Mutating a minibinder against a Roseobacteraceae cupin protein

The target was a quercetin dioxygenase-like cupin family protein from Roseobacteraceae.

Target sequence: MTGAVVHIREADTRLDAWDDPARGRVNFRTLVDAEHGPSASIVQGIVEMRAGQVERRHHHDRPETGYVIEGEGFLLAGPDRVAIGAGDAVFVPAGLIHGWSAPDGPMRVLFTFAADRLSDVPYHWENA

Starting binder sequence: KEVEDMTPEEREREKRNFFKALEALGEEYEREMERHPGHAESIRREYEAQKESALEWFERRFGR

This is the structural model for those sequences.
Amino acid sequence: MTGAVVHIREADTRLDAWDDPARGRVNFRTLVDAEHGPSASIVQGIVEMRAGQVERRHHHDRPETGYVIEGEGFLLAGPDRVAIGAGDAVFVPAGLIHGWSAPDGPMRVLFTFAADRLSDVPYHWENA
Amino acid sequence: KEVEDMTPEEREREKRNFFKALEALGEEYEREMERHPGHAESIRREYEAQKESALEWFERRFGR
């Protein structure tokens, strides 16, 4: 058994973006997945949102967790607006329509999926 | 796919999809305002920011 620890510095990761009317405008970084390093079964990344930014409503075929690293905003969970802030963790069941919103200031959220690669996680956008 | 690689028909379809997305954004705004009147300011800011972002995207993609 020769597994080695993978140590990722956030600053060394690529900042990616979605910026289109169907998905909204957000930035994100993939920290851990099989595309970016020796990993399996776990995707970990950070979504970064500036004031006013929204990741529009969508759902996945698997659950997602989030942990608010910094800032505050809302998880849009079906019909509900759930206020979230630094230190809060959330669990989003598979199939639940949700979105993320930072109307008043920056928010950074660590997200996880049970998958080898972020690209393996389907995003089913409600307005696409 | 870059705009210059699109047929005129593909370009027009993408523009129609954009205006449908703006309409959907407005409908979402109205539903959120009705459902959550106590969050009206944040809902309005979300809508205005998303609309501005979408218009900026449209200009970058189809404008000059």
């Amino acid at each position: 058994m020769t597994g080695a620890v993978v140590h990722i510095r956030e600053a060394d990761t690529r900042l990616d973006a979605w910026d289109d009317p169907a998905r909204g405008r957000v930035n994100f970084r993939t920290l851990v997945d099989a595309e970016h390093g020796p990993s399996a079964s776990i995707v970990q990344g950070i979504v970064e949102m500036r004031a006013g930014q929204v990741e529009r409503r969508h759902h996945h075929d698997r659950p997602e967790t989030g942990y608010v690293i910094e800032g505050e905003g809302f998880l849009l969970a079906g019909p509900d607006r759930v206020a979230i802030g630094a230190g809060d963790a959330v669990f989003v069941p598979a199939g639940l329509i949700h979105g993320w919103s930072a109307p008043d200031g920056p928010m950074r959220v660590l997200f996880t999926f049970a998958a080898d690669r972020l690209s393996d996680v389907p995003y089913h956008w409600e307005n696409a | 796919k870059e705009v210059e690689d699109m047929t005129p028909e593909e370009r027009e379809r993408e523009k129609r999809n954009f205006f449908k997305a703006l309409e959907a954004l407005g409908e979402e705004y109205e539903r959120e305002m009705e459902r959550h009147p106590g969050h009206a300011e944040s809902i309005r800011r979300e809508y205005e920011a998303q609309k501005e972002s979408a218009l900026e995207w449209f200009e970058r993609r189809f404008g000059r």

All structures and outcomes here were computed predictions, and none was confirmed by experiment.

Predicted binding strength for the E32L mutant was far lower than for the reference, meaning the best design so far, here the starting binder. In the binder's first helix, E32 had formed salt bridges with target R57 and R81. With leucine, the binder could not be placed reliably on the target, probably because a hydrocarbon side chain offered those arginines no compensating charge.

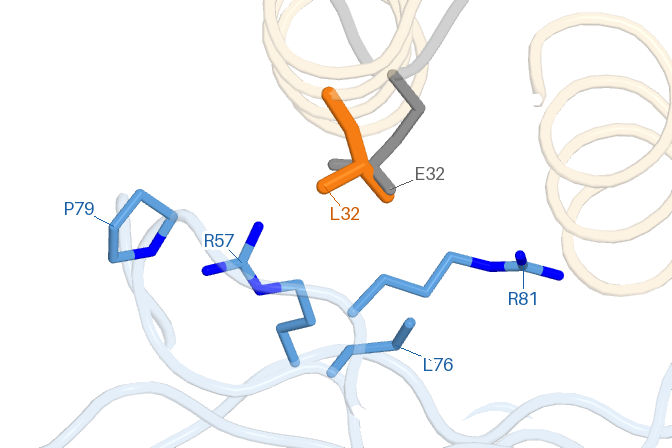
E32L near target R57, L76, P79 and R81, with the old side chain gray, the new one orange and target residues blue. The close-ups each come from a single predicted structure, whose polar contacts are dashed; only those that persist from model to model count as bonds in the text.

Taken together, R16E/Q50E/R60E was predicted to disfavor binding strongly. Binder position 16, in the first helix, had no lasting contact either way, and position 50, in the second, stayed against target V54. Farther along that helix, R60E removed a salt bridge to target D19. Putting an acid near that aspartate was a plausible cause, although the mutations were not separated.

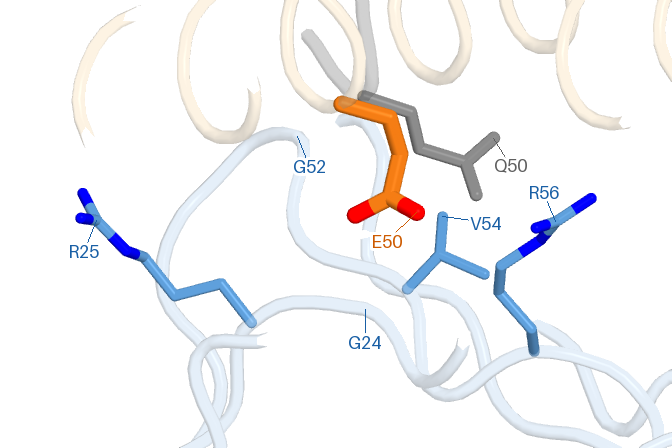
Q50E with target R25, G52, V54 and R56.

The prediction was that E28P/H39M/E56D weakened binding greatly, and no dependable complex emerged. In the reference, binder E28 had paired with target R56 and R57, binder loop residue H39 had rested on target F74 and R81, and binder E56 had paired with target R25. Proline removed a charge and may also have distorted the first helix, but its share of the loss was unknown.

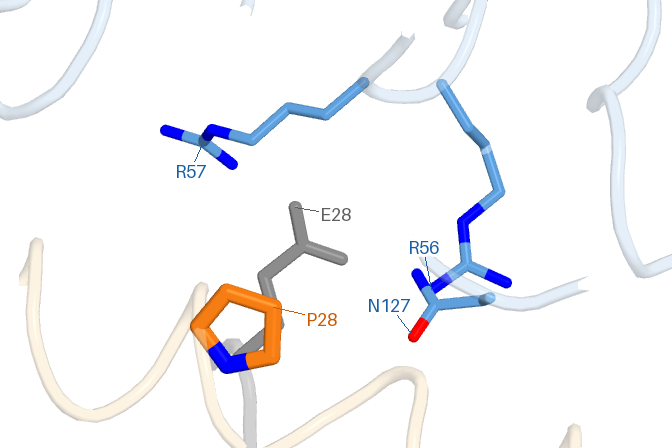
E28P, laid onto the reference pose, with target R56, R57 and N127.

For E32R/H36N, the computed result was severely impaired binding. The binder's placement became uncertain. Arginine at position 32 would have faced target R57 and R81 with their own charge, so repulsion was a reasonable explanation. Replacing H36 in the binder's loop may have added to it, since that histidine had hydrogen-bonded to the backbone of target P79 and lain against D80 and R81.

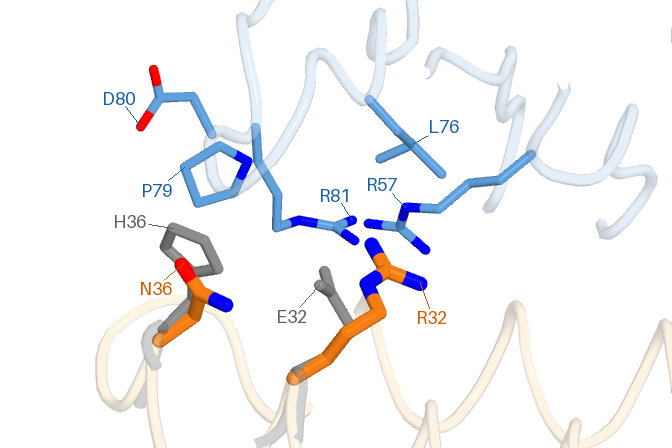
E32R/H36N, laid onto the reference pose, with target R57, P79, D80 and R81.

With A21I, the binder ranked above the reference in predicted binding. The alanine, in the first helix, had only grazed target P21 and R56, whereas isoleucine settled against target P21 and A22. Binder Q50 also gained a hydrogen bond to target R56. The larger, branched side chain seemed to fill space beside a nonpolar stretch of target loop. This mutant became the reference.

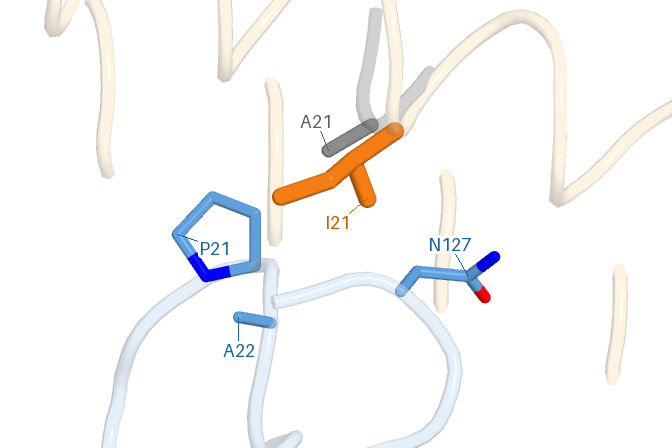
A21I with target P21, A22 and N127.

Next came E28Q/A54V, for which modelled affinity was sharply lowered. Binder position 28 traded its salt bridge with target R56 for a hydrogen bond and packing with R57, while position 54, in the second helix, still touched target P21. Binder I21, A49 and Q50 lost contacts with target A22, G52 and R56, respectively. Either the missing charge or valine's bulk could have disturbed the fit.

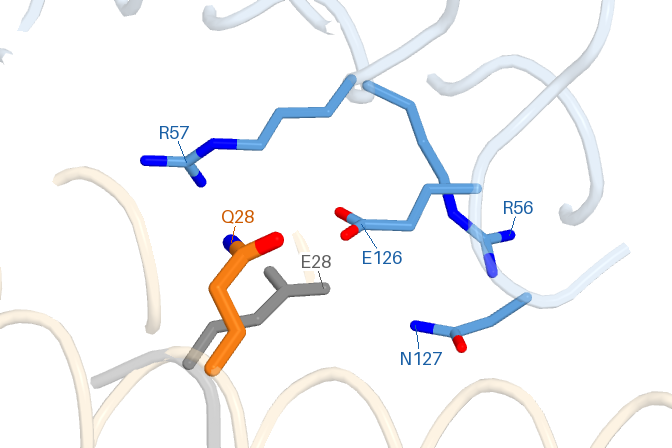
E28Q with target R56, R57, E126 and N127.

Computed binding strength for I43Q/W57F fell far below that of the reference. In the binder's second helix, I43 had leaned on target R81, and W57 had covered target D20 and P21. A polar glutamine and a smaller ring might both have reduced nonpolar packing, but the mutant gave no trustworthy arrangement in which to check this.

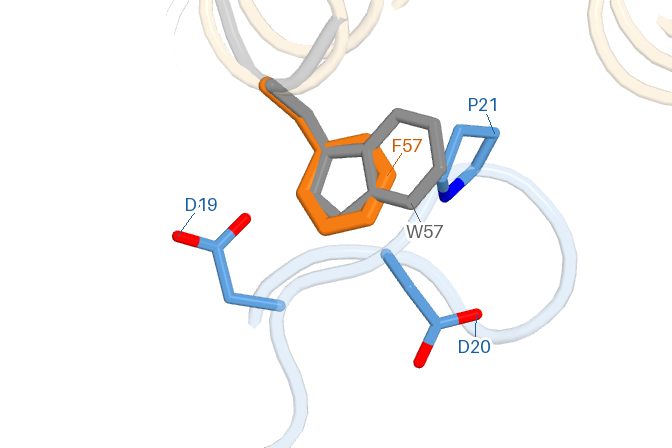
W57F, laid onto the reference pose, with target D19, D20 and P21.

As a pair, S42A/E46Q appeared in the prediction to disfavor binding heavily, leaving no well-defined complex. Both second-helix residues had held target R81, S42 by a hydrogen bond and E46 by a salt bridge. Binder E46 had also hydrogen-bonded to target S101 and touched V54 and P103. Removing the hydroxyl and the charge together probably left the arginine poorly matched.

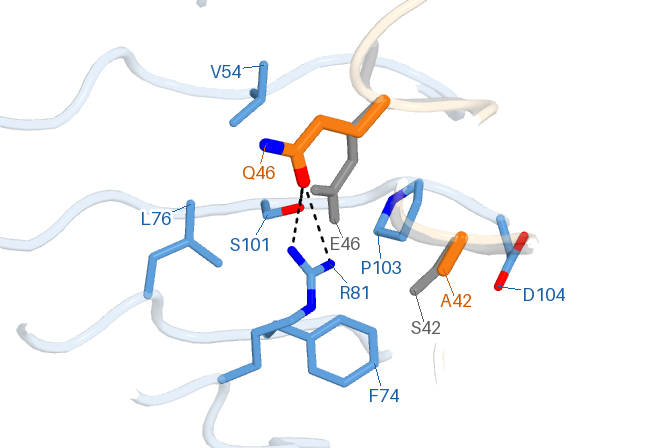
S42A/E46Q with target V54, F74, R81, S101 and P103.

The expected effect of A24L was weaker binding. Alanine in the binder's first helix had been in marginal contact with target R56 and N127. Leucine reached N127, but binder Q50 lost its hydrogen bond to target R56, binder S42 left target F74, and binder R35 approached the like-charged target R57. The added bulk apparently cost more elsewhere than it gained locally.

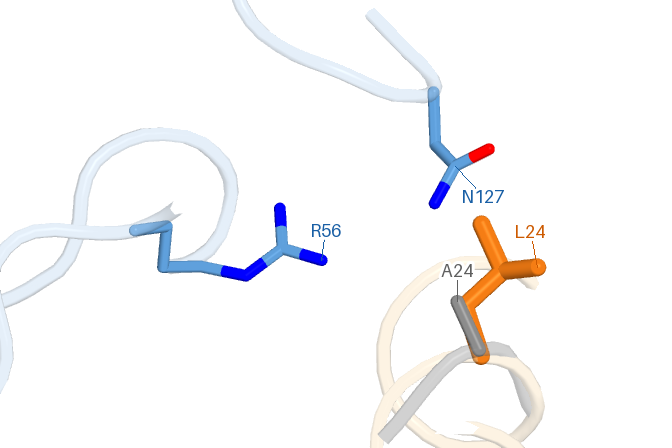
A24L with target R56 and N127.

For Q50E alone, the calculation gave essentially unaltered binding, and the reference was kept. Glutamate still lay against target V54, and the hydrogen bond to target R56 became a salt bridge. The cost of stripping water from a charge may have offset the attraction. This suggested that the earlier R16E/Q50E/R60E loss owed more to the other mutations, though that mutant lacked I21.

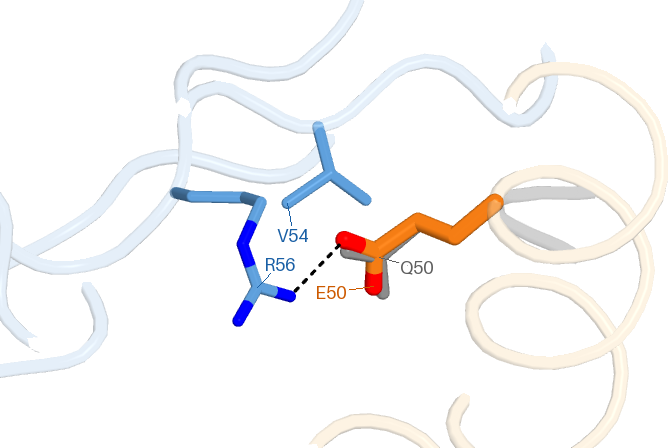
Q50E with target V54 and R56.

With R45Q/R60K, predicted binding ranked below the reference. These second-helix arginines had formed salt bridges with target D104 and D19, respectively, and neither replacement kept a steady contact, even though lysine retained the charge. The binder shifted, bringing its E28 and Y29 onto target V54 while losing links to target R56, R57 and P79. The arginines may have helped hold it in register.

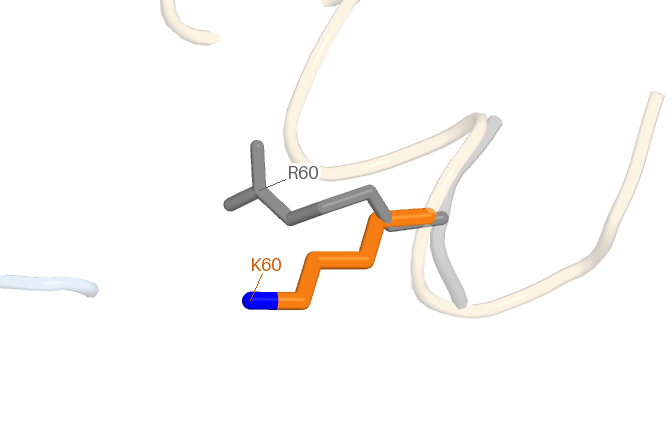
R60K, with the old binder laid onto the new pose and no target residue near enough to draw.

The next mutant carried R60F, and its predicted affinity was lowered relative to the reference. The salt bridge to target D19 disappeared, and phenylalanine found no stable partner. Binder A24 and E28 gained contacts with target N127 and R57, while binder S42 lost target F74. This single mutation suggested that pairing with D19 was worth the arginine's closeness to the positive target R25.

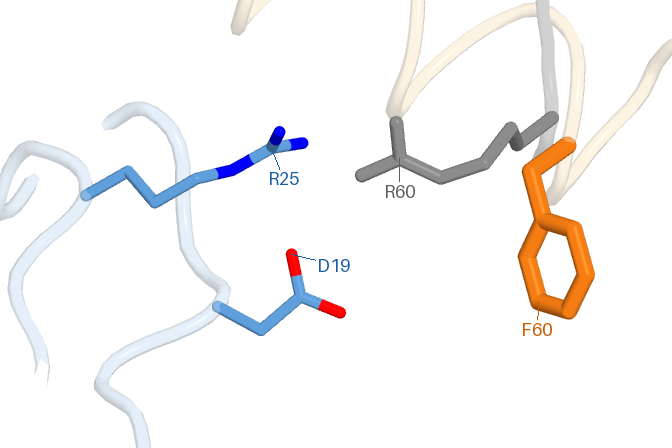
R60F with target D19 and R25.

Modelled binding strength for K20R/A24S/H39F was higher than for the reference. In the binder's first helix, R20 hydrogen-bonded to the backbone of target N127, where lysine had made no lasting contact. S24 hydrogen-bonded to target R56, which lost its bond to binder Q50. In the binder's loop, F39 sat on target F74 and R81 as histidine had, perhaps as a better nonpolar partner. No mutation could be credited alone, and all three were carried forward.

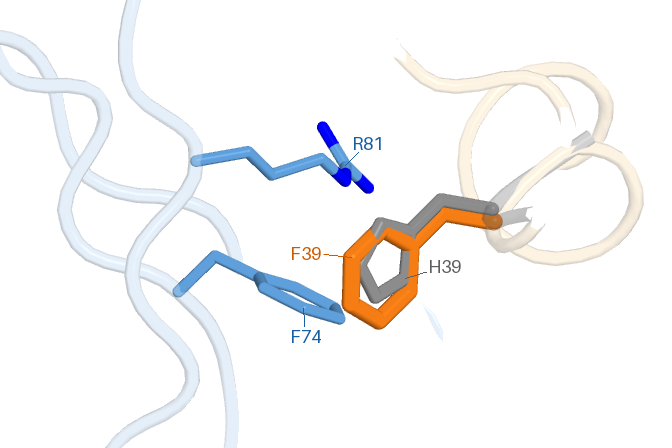
H39F with target F74 and R81.

In combination, E32D/A54D was predicted to favor binding. The shorter D32 kept the salt bridge to target R57 but not R81, and D54 added one to target R25 while staying against P21. Binder E56 gave up its own pairing with R25, binder E28 gained one with R57, and binder S24 switched from target R56 to N127. Keeping an acid at 32 while adding one at 54 plausibly explained the net gain. This mutant became the reference.

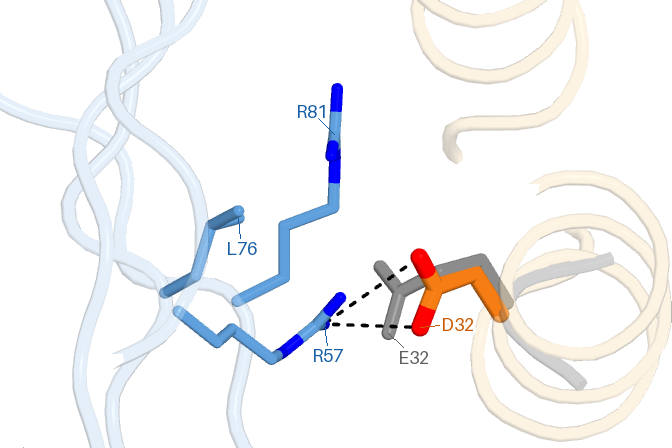
E32D with target R57, L76 and R81.

The prediction for E46S was weakened binding. Serine preserved the hydrogen bond to target S101 but lost the salt bridge to R81 and the packing against V54 and P103. That hydrogen bond thus seemed insufficient without glutamate's reach and charge.

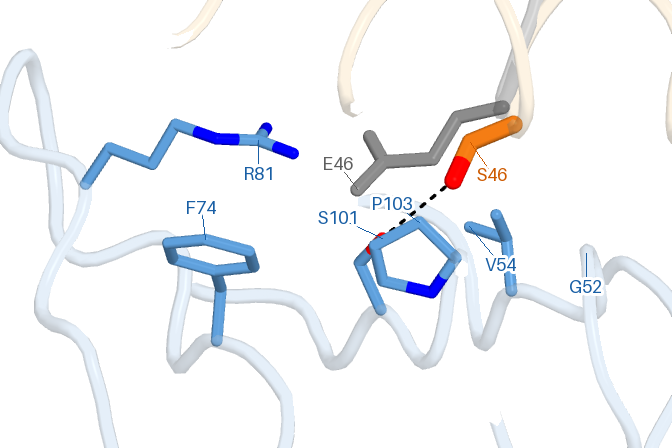
E46S with target V54, R81, S101 and P103.

For E28R/E46K, the computed outcome was drastically impaired binding, with no credible docked position. Binder E28 had paired with target R56 and R57, and binder E46 with target R81. Reversing both charges presumably turned attraction into repulsion at all three arginines, outweighing any relief from removing an acid near target E126.

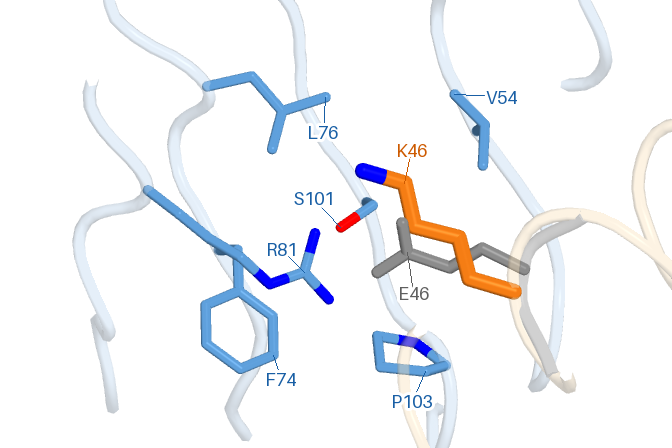
E46K, laid onto the reference pose, with target V54, R81, S101 and P103.

With E46Q/S53D/W57F, the binder was expected to bind less well than the reference. Q46 hydrogen-bonded to target R81 and S101 but lacked the salt bridge and the P103 contact. F57 still covered target D20 and P21 but lost tryptophan's hydrogen bond to the D19 backbone. Binder D53 and E56, also in the second helix, paired with target R25 as binder D54 let go. That exchange apparently did not make up for the losses.

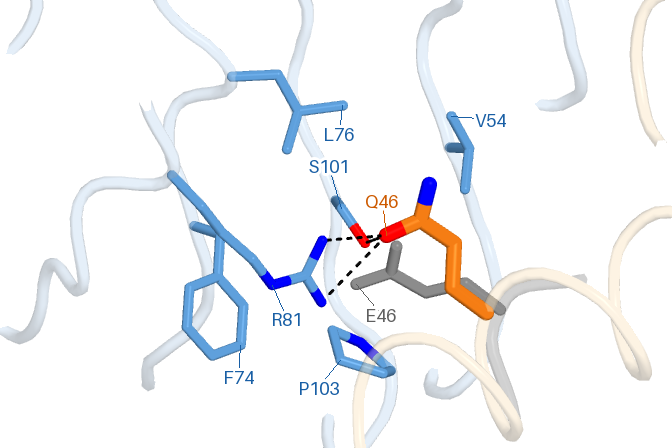
E46Q with target V54, R81, S101 and P103.

Then came A49L/R60Y, whose predicted affinity was much lower than the reference's. The binder adopted a different pose. In its second helix, A49 had fitted against target G52, whereas leucine also touched V54 and P103. Y60 lay on target P21, with no salt bridge to D19. Crowding at 49, the lost charge at 60, or both may have displaced the binder.

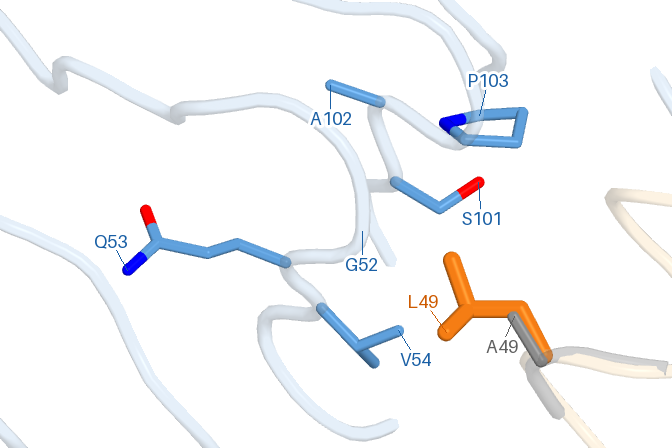
A49L, with the old binder laid onto the new pose, near target G52, V54 and P103.

The best design therefore carried K20R/A21I/A24S/E32D/H39F/A54D and was predicted to bind far better than the start, with a confidently modelled interface.

Final binder sequence: KEVEDMTPEEREREKRNFFRILESLGEEYERDMERHPGFAESIRREYEAQKESDLEWFERRFGR

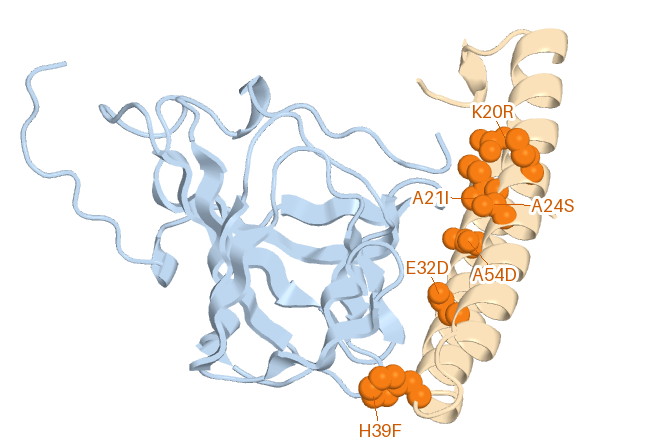
The whole final complex, with the target pale blue, the binder pale orange and side chains that differ from the start as orange spheres.

Overall, the predictions favored a binder that met the target's arginines with acids: E28 for target R56 and R57, aspartate or glutamate at 32 for R57, and E46 for R81, with D54 facing R25 in the best design. In the opposite direction, they favored binder R60 for target D19 and, less certainly, binder R45 for target D104.

Around these charges, they favored nonpolar cover for the target loop at P21, clearly from binder I21 and probably from W57. The best design also surrounded target R81 with binder H36, F39, S42 and I43, and reached target N127 with hydrogen bonds from binder R20 and S24, although the evidence for these came only from combined mutations.

The predictions argued against neutralizing or reversing the acids at binder positions 28, 32 and 46, replacing R60, or putting a bulky leucine at 24 and possibly 49. Added packing generally did not help when established salt bridges or hydrogen bonds were lost without replacement.